Sequence changes in a nanobody modelled against a DUF411 protein

The target was a DUF411 domain-containing protein from Gammaproteobacteria.

Target sequence: MLQQLRFSLPLILALLATSATADTLIRVSKSPTCGCCTEWVEHLRDKGFEVEARNRNDMHTVKAALGIAPRYASCHTATVGDYVIEGHVPAADVKRLLAEKPDALGLTVPGMPVGSPGMEMGDRVDNYSVLLLKRNGSSEVFSRHPQNDTHSH

Starting nanobody (the binder), numbered sequentially along the chain: QVQLVESGGGPVEAGGSLRLSCAASGRTFDIFLMAWFRQAPGKEREFLSVLMWDSGATSIADSVKGRFTMSRDPAKITVYLQMNGLKPEDTAVYYCAARGPGRRKKSKDPEYYDDWGQGTQVTVSS

Predicted structure:
Amino acid sequence: MLQQLRFSLPLILALLATSATADTLIRVSKSPTCGCCTEWVEHLRDKGFEVEARNRNDMHTVKAALGIAPRYASCHTATVGDYVIEGHVPAADVKRLLAEKPDALGLTVPGMPVGSPGMEMGDRVDNYSVLLLKRNGSSEVFSRHPQNDTHSH
Amino acid sequence: QVQLVESGGGPVEAGGSLRLSCAASGRTFDIFLMAWFRQAPGKEREFLSVLMWDSGATSIADSVKGRFTMSRDPAKITVYLQMNGLKPEDTAVYYCAARGPGRRKKSKDPEYYDDWGQGTQVTVSS
């Protein structure tokens, strides 16, 4: 009885799963002519997120208002709940962020790495990291991509 | 809509080099990807390379990697295919293609390109 209850406590995965799949609106700011930004929005929608995209002519102002330092910047900026999502962050990492709820500003993929979501072209896949942006202005690796290092050249 | 004009094809001896050009005009602000394909007699169109206009990044098909490179001139709204070490099996009509952003991220599939040039013939003699 007691040992069965201990074994059943790890199956509270249902609580973690429900948190990871919560229907949370993502609000994206992008320039009107950003093609890779549009591709990223479609990636999120294909993965089950509800996304509102808004064209802006002042992306540097948007990033500054959200506390995104230039070294962490990408072509588009999104919010989900209280988190910032900067650039071509994979949907799986957004889901992980929302499940784990770290005390952080959010996530970034700086720049536009080839092979990241919305940057797919041919068979080329570059290495990149998703960074967790901390409130003190530092960062740490949240995930590394690709998860197999077969196309890192 | 974008108009594409290829040039630089012609006869070349095996082991030689050619540089193809593709100049874009019209609604060029809609360009997201530009690509090179080729079609040999009796074969389907083969993907060779793609360039993302926003970043200038390129990807080259494995079958021609090391021999072919793609580049652009943003001022002329032109992409290039540099072809080195040409072989008789490279004989084909070479096509430039362009697409805007949108759904279906299949940059190797000819069906997903909106605009095509008329093609330029490359003939490699032995």

All structures and binding changes were predicted by computer, not measured in the lab.

The first variant combined p.Met52Pro in the binder's CDR2 with p.Gly102Ser and p.Lys108Arg in CDR3. Met52 had rested against target Met119 and Met121, the Gly102 backbone had hydrogen-bonded to target Glu39, and Lys108 had formed a salt bridge with target Asp123. The variant was predicted to bind far less avidly than the starting sequence, which remained the working design. It could not be placed reliably on the target. Proline may have distorted CDR2, but no single change could be blamed.

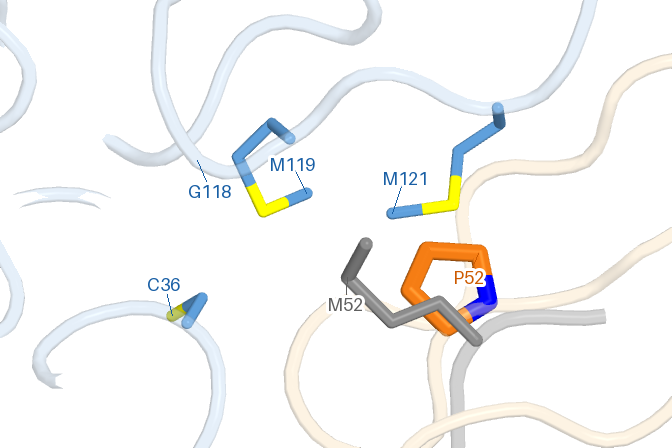
The p.Met52Pro change near target Cys36, Met119 and Met121, with the old side chain in gray, the new one in orange and target residues in blue. These views use one predicted model apiece and draw its polar contacts as dashes; the text follows the consensus of the predictions, so the two can differ.

The p.Phe32Gln change replaced a CDR1 ring that lay against Gly35, Cys36 and Glu39 of a target helix. In predicted binding, the advantage went to the working design. Gln32 hydrogen-bonded to the target Gly35 backbone but lost the other two residues, while binder Ala57 and Pro101 lost contact with target Met121 and Gly35, respectively. One hydrogen bond apparently could not replace the ring's broad cover of the helix.

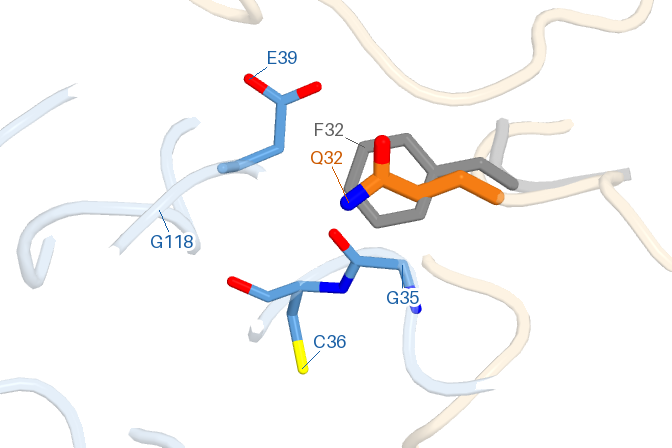
The p.Phe32Gln change beside target Gly35, Cys36 and Glu39.

The p.Met52Asn change revisited the binder methionine facing target Met119 and Met121. With it, the binder ranked above the working design in predicted binding, and the variant became the new working design. Asn52 kept both contacts, and binder Asp54, Ser55 and Ser59 gained packing against target Cys36, Met112 and Arg124, respectively. The shorter side chain probably let CDR2 settle closer to the target.

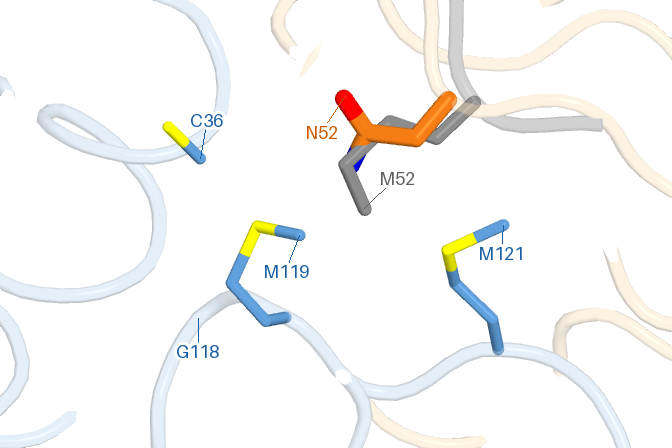
The p.Met52Asn change near target Cys36, Met119 and Met121.

Next came p.Asn52Trp, p.Pro101Glu and p.Ser107Trp. Asn52 had touched the two target methionines, Pro101 had sat against target Gly35, Thr38 and Glu39, and Ser107 had hydrogen-bonded to the target Gly122 backbone. This variant was expected to bind far less tightly than the working design and was dropped. No dependable complex emerged. The tryptophans may have been too bulky, and the new glutamate could have repelled target Glu39.

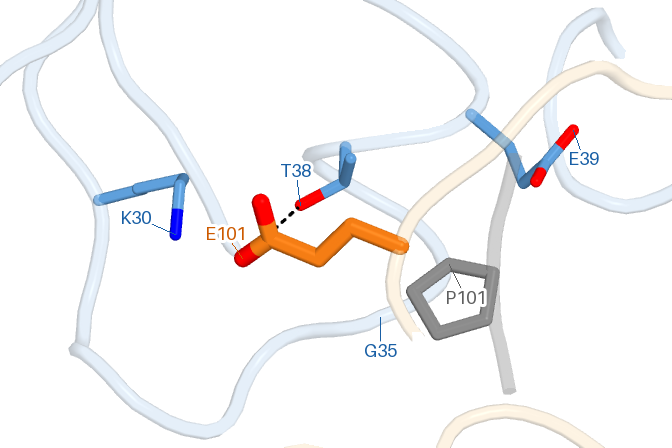
The p.Pro101Glu change near target Gly35, Thr38 and Glu39.

Another variant altered CDR2 with p.Asp54Leu, p.Ala57Arg and p.Ser59Arg. Asp54 had hydrogen-bonded to the backbone of target Gly35 and Cys36. Ala57 and Ser59 had both touched target Met121, with Ser59 also bonding to its backbone and contacting target Arg124. The variant was predicted to bind far less avidly than the working design and was discarded. Its position on the target was uncertain. Leucine could not supply aspartate's hydrogen bonds, and the arginines may have been crowded or repelled near target Arg124.

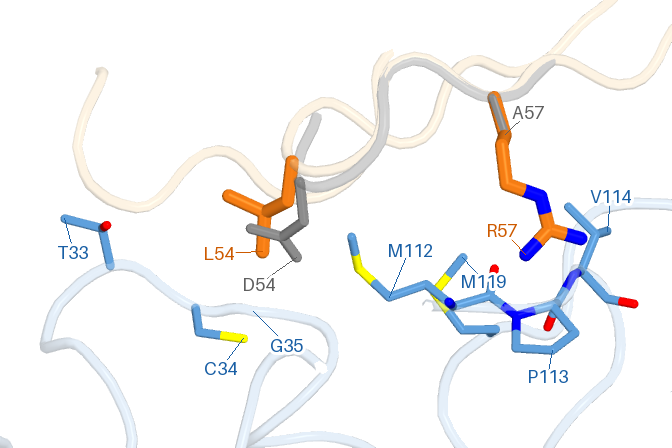
The p.Asp54Leu and p.Ala57Arg changes, laid onto the earlier design's pose, near target Cys34, Gly35, Met112 and Met119.

The p.Val50Ile change enlarged a CDR2 side chain that touched target Met121. Against the working design, predicted binding was about a tie, and the change was not kept. Ile50 made the same contact, suggesting that either branched hydrophobic residue suited the methionine.

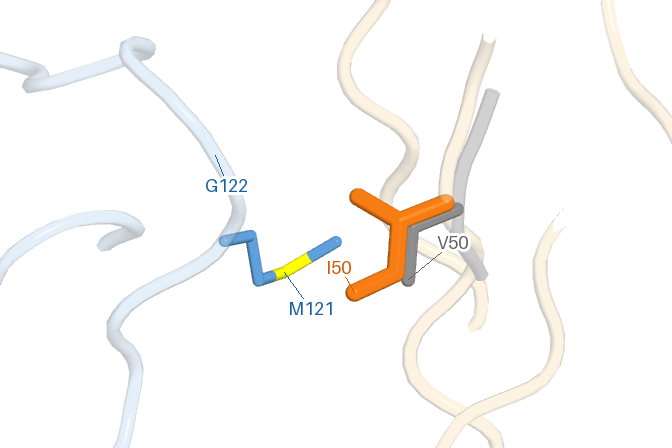
The p.Val50Ile change beside target Met121 and Gly122.

The p.Lys105Arg change replaced a CDR3 lysine that only grazed target Glu120. With it, the binder was predicted to rank alongside the working design, which stayed unchanged. Arg105 hydrogen-bonded to the target Glu39 backbone and leaned on target His43. These contacts brought no evident gain, perhaps because ordering a long, flexible side chain offset their value.

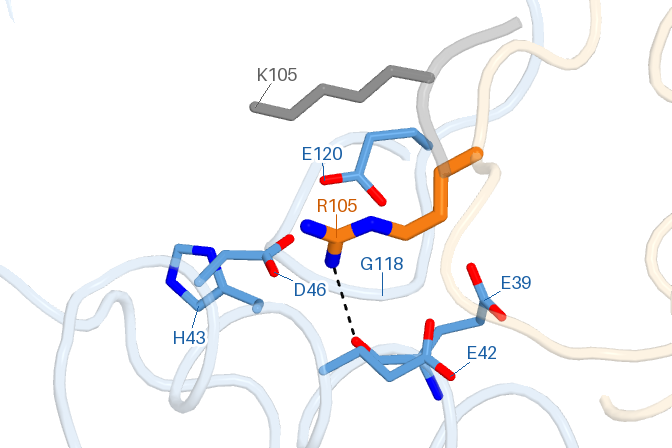
The p.Lys105Arg change near target Glu39, His43 and Glu120.

The p.Phe29Asp change concerned a CDR1 residue with no persistent target contact. The variant was expected to bind about as well as the working design and was not adopted. Asp29 also stayed clear of the target, which probably explained why such different chemistry was tolerated.

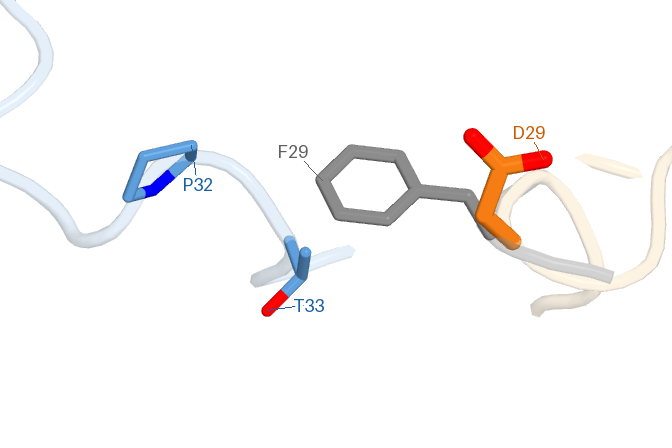
The p.Phe29Asp change with target Pro32 and Thr33.

The following variant carried p.Asn52Phe, p.Arg104Lys and p.Ser107Ile. Asn52 had contacted target Met119 and Met121, and Ser107 the target Gly122 backbone. Arg104, in CDR3, had lain along target Glu39 and His43 and formed a salt bridge with target Asp46. The variant was predicted to bind far less avidly than the working design and was set aside. No trustworthy binding arrangement was found. As in the tryptophan variant, a ring at binder position 52 coincided with loss of the hydroxyl at 107, so either could have mattered, as could the lysine.

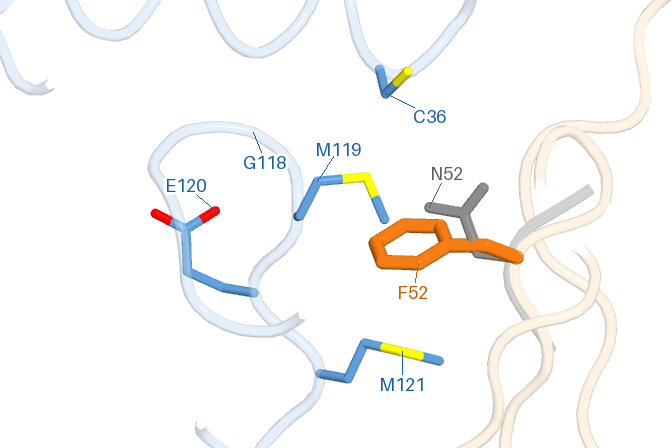
The p.Asn52Phe change near target Cys36, Met119 and Met121.

The p.Phe29Asp and p.Arg104Lys changes were then combined with p.Asp54Gly. Phe29 had been away from the target, Arg104 had engaged the acidic face of its helix, and Asp54 had bonded to the helix's first turn. In predicted binding, the working design held a large advantage and was retained. Asp29 brushed target Thr33, while Gly54 and Lys104 made no lasting contacts. Since p.Phe29Asp alone had been neutral, the loss probably came from removing the aspartate's hydrogen bonds, the arginine's broad charged group, or both.

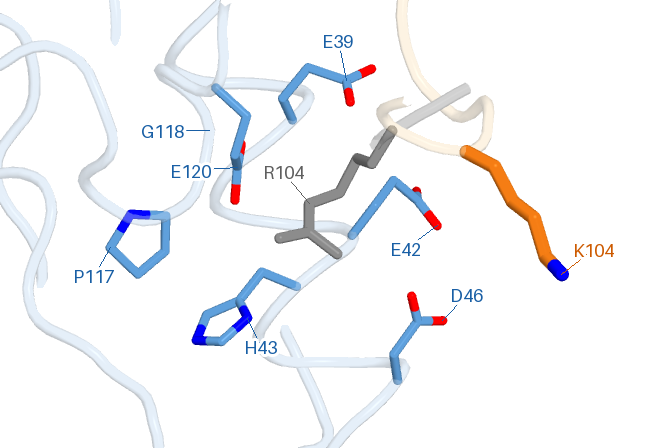
The p.Arg104Lys change near target Glu39, Glu42, His43 and Asp46.

Next were p.Phe32Leu, p.Ser59Gly and p.Lys105Val. Phe32 had covered target Gly35, Cys36 and Glu39, Ser59 had held target Met121 and Arg124, and Lys105 had skimmed target Glu120. With these changes, the binder was predicted to rank far below the working design, and none was kept. Leu32 preserved the helix contacts, but Gly59 hardly reached target Met121, Val105 had no stable partner, and binder Ala57 lost Met121. A weakened hold on that methionine was a plausible cause, though not an isolated one.

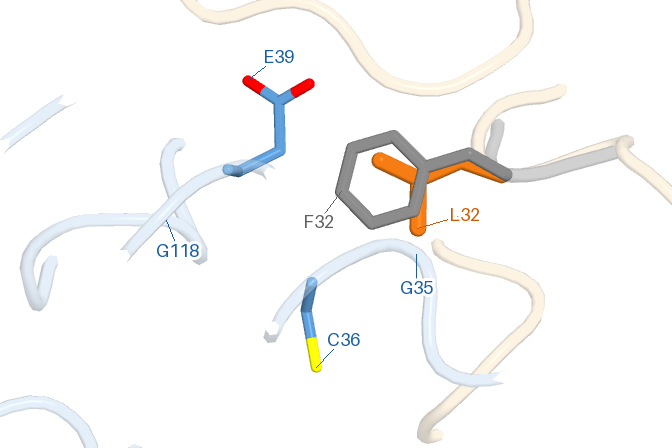
The p.Phe32Leu change beside target Gly35, Cys36 and Glu39.

Another variant joined p.Asp54Gly, p.Gly102Ser and p.Lys108Gly. Asp54 had hydrogen-bonded to target Gly35 and Cys36, Gly102 had done so to target Glu39, and Lys108 had paired with target Asp123. It was expected to bind far less tightly than the working design and was dropped. The modelled complex was too uncertain to interpret, but stripping polar anchors from both the target's helix and its loop probably contributed.

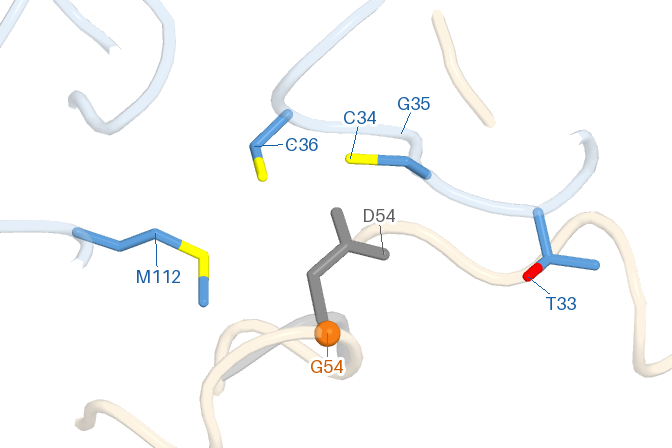
The p.Asp54Gly change near target Cys34, Gly35 and Cys36.

The p.Ala57Met, p.Thr58Tyr and p.Gly102Arg changes followed. Ala57 had touched target Met121, while the backbones of Thr58 and Gly102 had hydrogen-bonded to target Arg124 and Glu39, respectively. The variant was predicted to bind far less avidly than the working design and was not carried forward. It had no convincing placement. All three changes added bulk where the binder approached closely, so crowding was a reasonable guess.

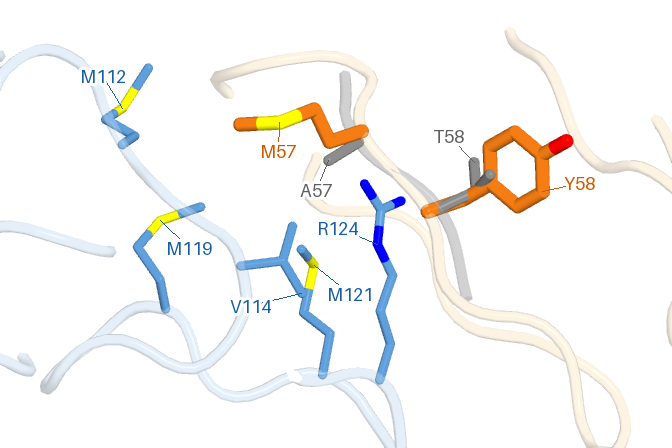
The p.Ala57Met and p.Thr58Tyr changes near target Met112, Met121 and Arg124.

The next variant held p.Ser55Arg, p.Ala57Ile and p.Pro101Leu. Ser55 had touched target Met112, Ala57 target Met121, and Pro101 target Gly35, Thr38 and Glu39. Predicted binding favored the working design by a wide margin, so it stayed. Arg55 and Ile57 kept their methionine partners, but Leu101 reached only Gly35. Binder Asn52 also lost target Met119, and binder Asp54 lost target Cys36. The larger side chains may have propped CDR2 away from the surface.

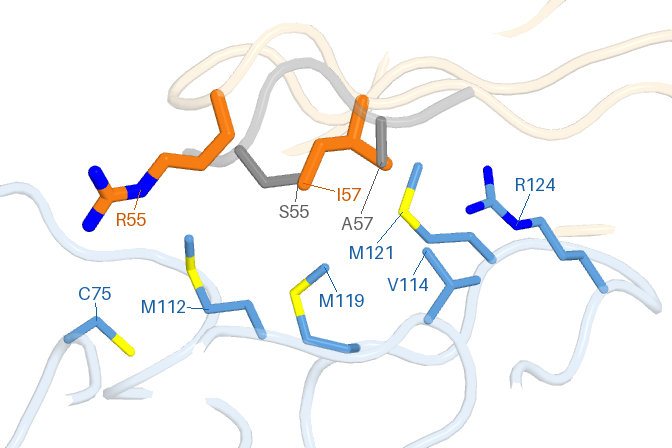
The p.Ala57Ile and p.Ser55Arg changes near target Met112, Met119 and Met121.

Three binder serines were replaced by p.Ser55Ala, p.Ser59Pro and p.Ser107Gly. Ser55 had contacted target Met112, and Ser59 and Ser107 had hydrogen-bonded to the backbone of target Met121 and Gly122, respectively. With these changes, the binder was predicted to rank far below the working design, and they were discarded. No reliable complex was obtained. Losing hydroxyls beside the target loop may have hurt, and proline may have strained CDR2.

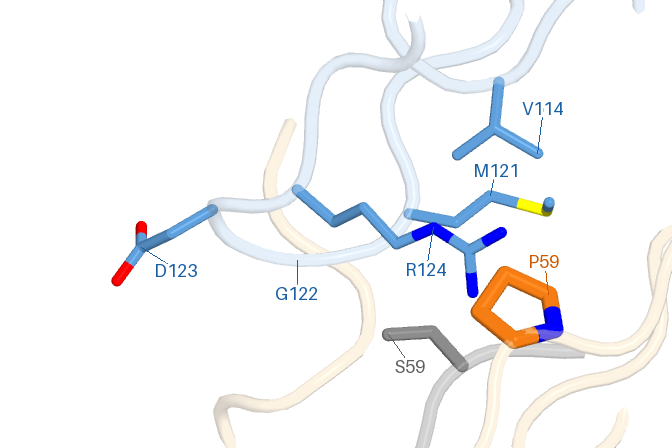
The p.Ser59Pro change near target Met121, Gly122 and Arg124.

The p.Val50Ile change was then combined with p.Gly100Tyr and p.Ser107Thr in CDR3. Val50 had touched target Met121, Gly100 had no regular partner, and Ser107 had bonded to the target Gly122 backbone. This variant was expected to bind more tightly than the working design and replaced it. Ile50 and Thr107 preserved the old contacts, Tyr100 stayed off the target, and binder Arg99 lost its salt bridge with target Glu39. The contacts did not explain the gain. Since p.Val50Ile alone had been neutral, a stiffer CDR3 was one possibility.

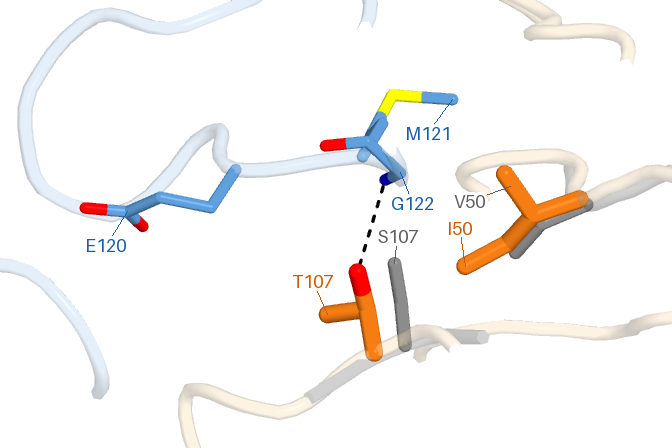
The p.Ser107Thr and p.Val50Ile changes beside target Glu120, Met121 and Gly122.

A further variant brought together p.Phe29Asp, p.Lys105Arg and, in CDR3, p.Tyr112Asp. None of the old residues touched the target consistently in the working design. The variant was predicted to bind more avidly and became the working design. Asp29 just reached target Thr33, while Arg105 and Asp112 had no steady partners. However, binder Arg99 regained its salt bridge with target Glu39, and binder Arg104 gained one with the same glutamate. The benefit was probably indirect, through repositioning of CDR3. The first two changes had been neutral singly in an earlier design, but p.Tyr112Asp was never tested alone and could not be credited.

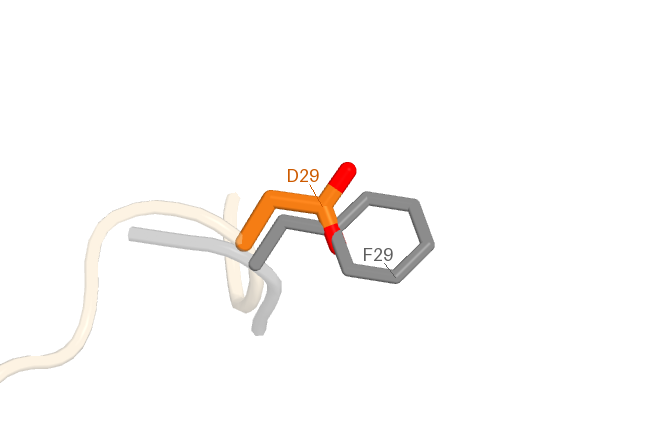
The p.Phe29Asp change, with no target residue close enough to be drawn.

This was the best design overall, with a confidently modelled interface and far better predicted binding than the start. It carried p.Phe29Asp, p.Val50Ile, p.Met52Asn, p.Gly100Tyr, p.Lys105Arg, p.Ser107Thr and p.Tyr112Asp.

Final sequence: QVQLVESGGGPVEAGGSLRLSCAASGRTDDIFLMAWFRQAPGKEREFLSILNWDSGATSIADSVKGRFTMSRDPAKITVYLQMNGLKPEDTAVYYCAARYPGRRRKTKDPEDYDDWGQGTQVTVSS

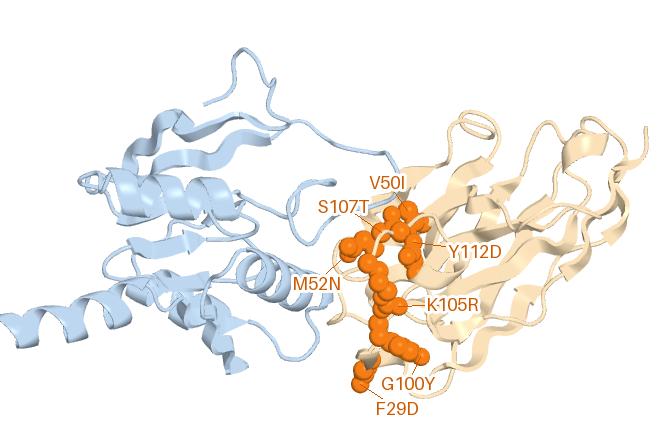
The whole final complex, with the target in pale blue, the binder in pale orange and side chains that differ from the start as orange spheres.

The predictions favored a binder that held two target surfaces at once. On the helix beginning at target Gly35, they favored hydrophobic cover from binder Phe32 and Pro101, backbone hydrogen bonding through binder Gly102, and an aspartate at 54 to engage the target backbone. Binder arginines at 99 and 104 complemented acidic target Glu39, with Arg104 also reaching target Glu120. Around target Met112, Met119 and Met121, they favored compact binder residues: valine or isoleucine at 50, asparagine at 52, serine at 55 and alanine at 57. The target loop from Met121 to Arg124 was met by small hydroxyl side chains at binder positions 59 and 107, the Thr58 backbone, and Lys108 opposite target Asp123.

The predictions disfavored glutamine at binder position 32, and variants that added bulk or proline to the closely fitted part of CDR2, replaced Gly102 or Pro101, or removed the polar anchors. Apart from position 32, those warnings came from combined changes and were less certain for any one residue.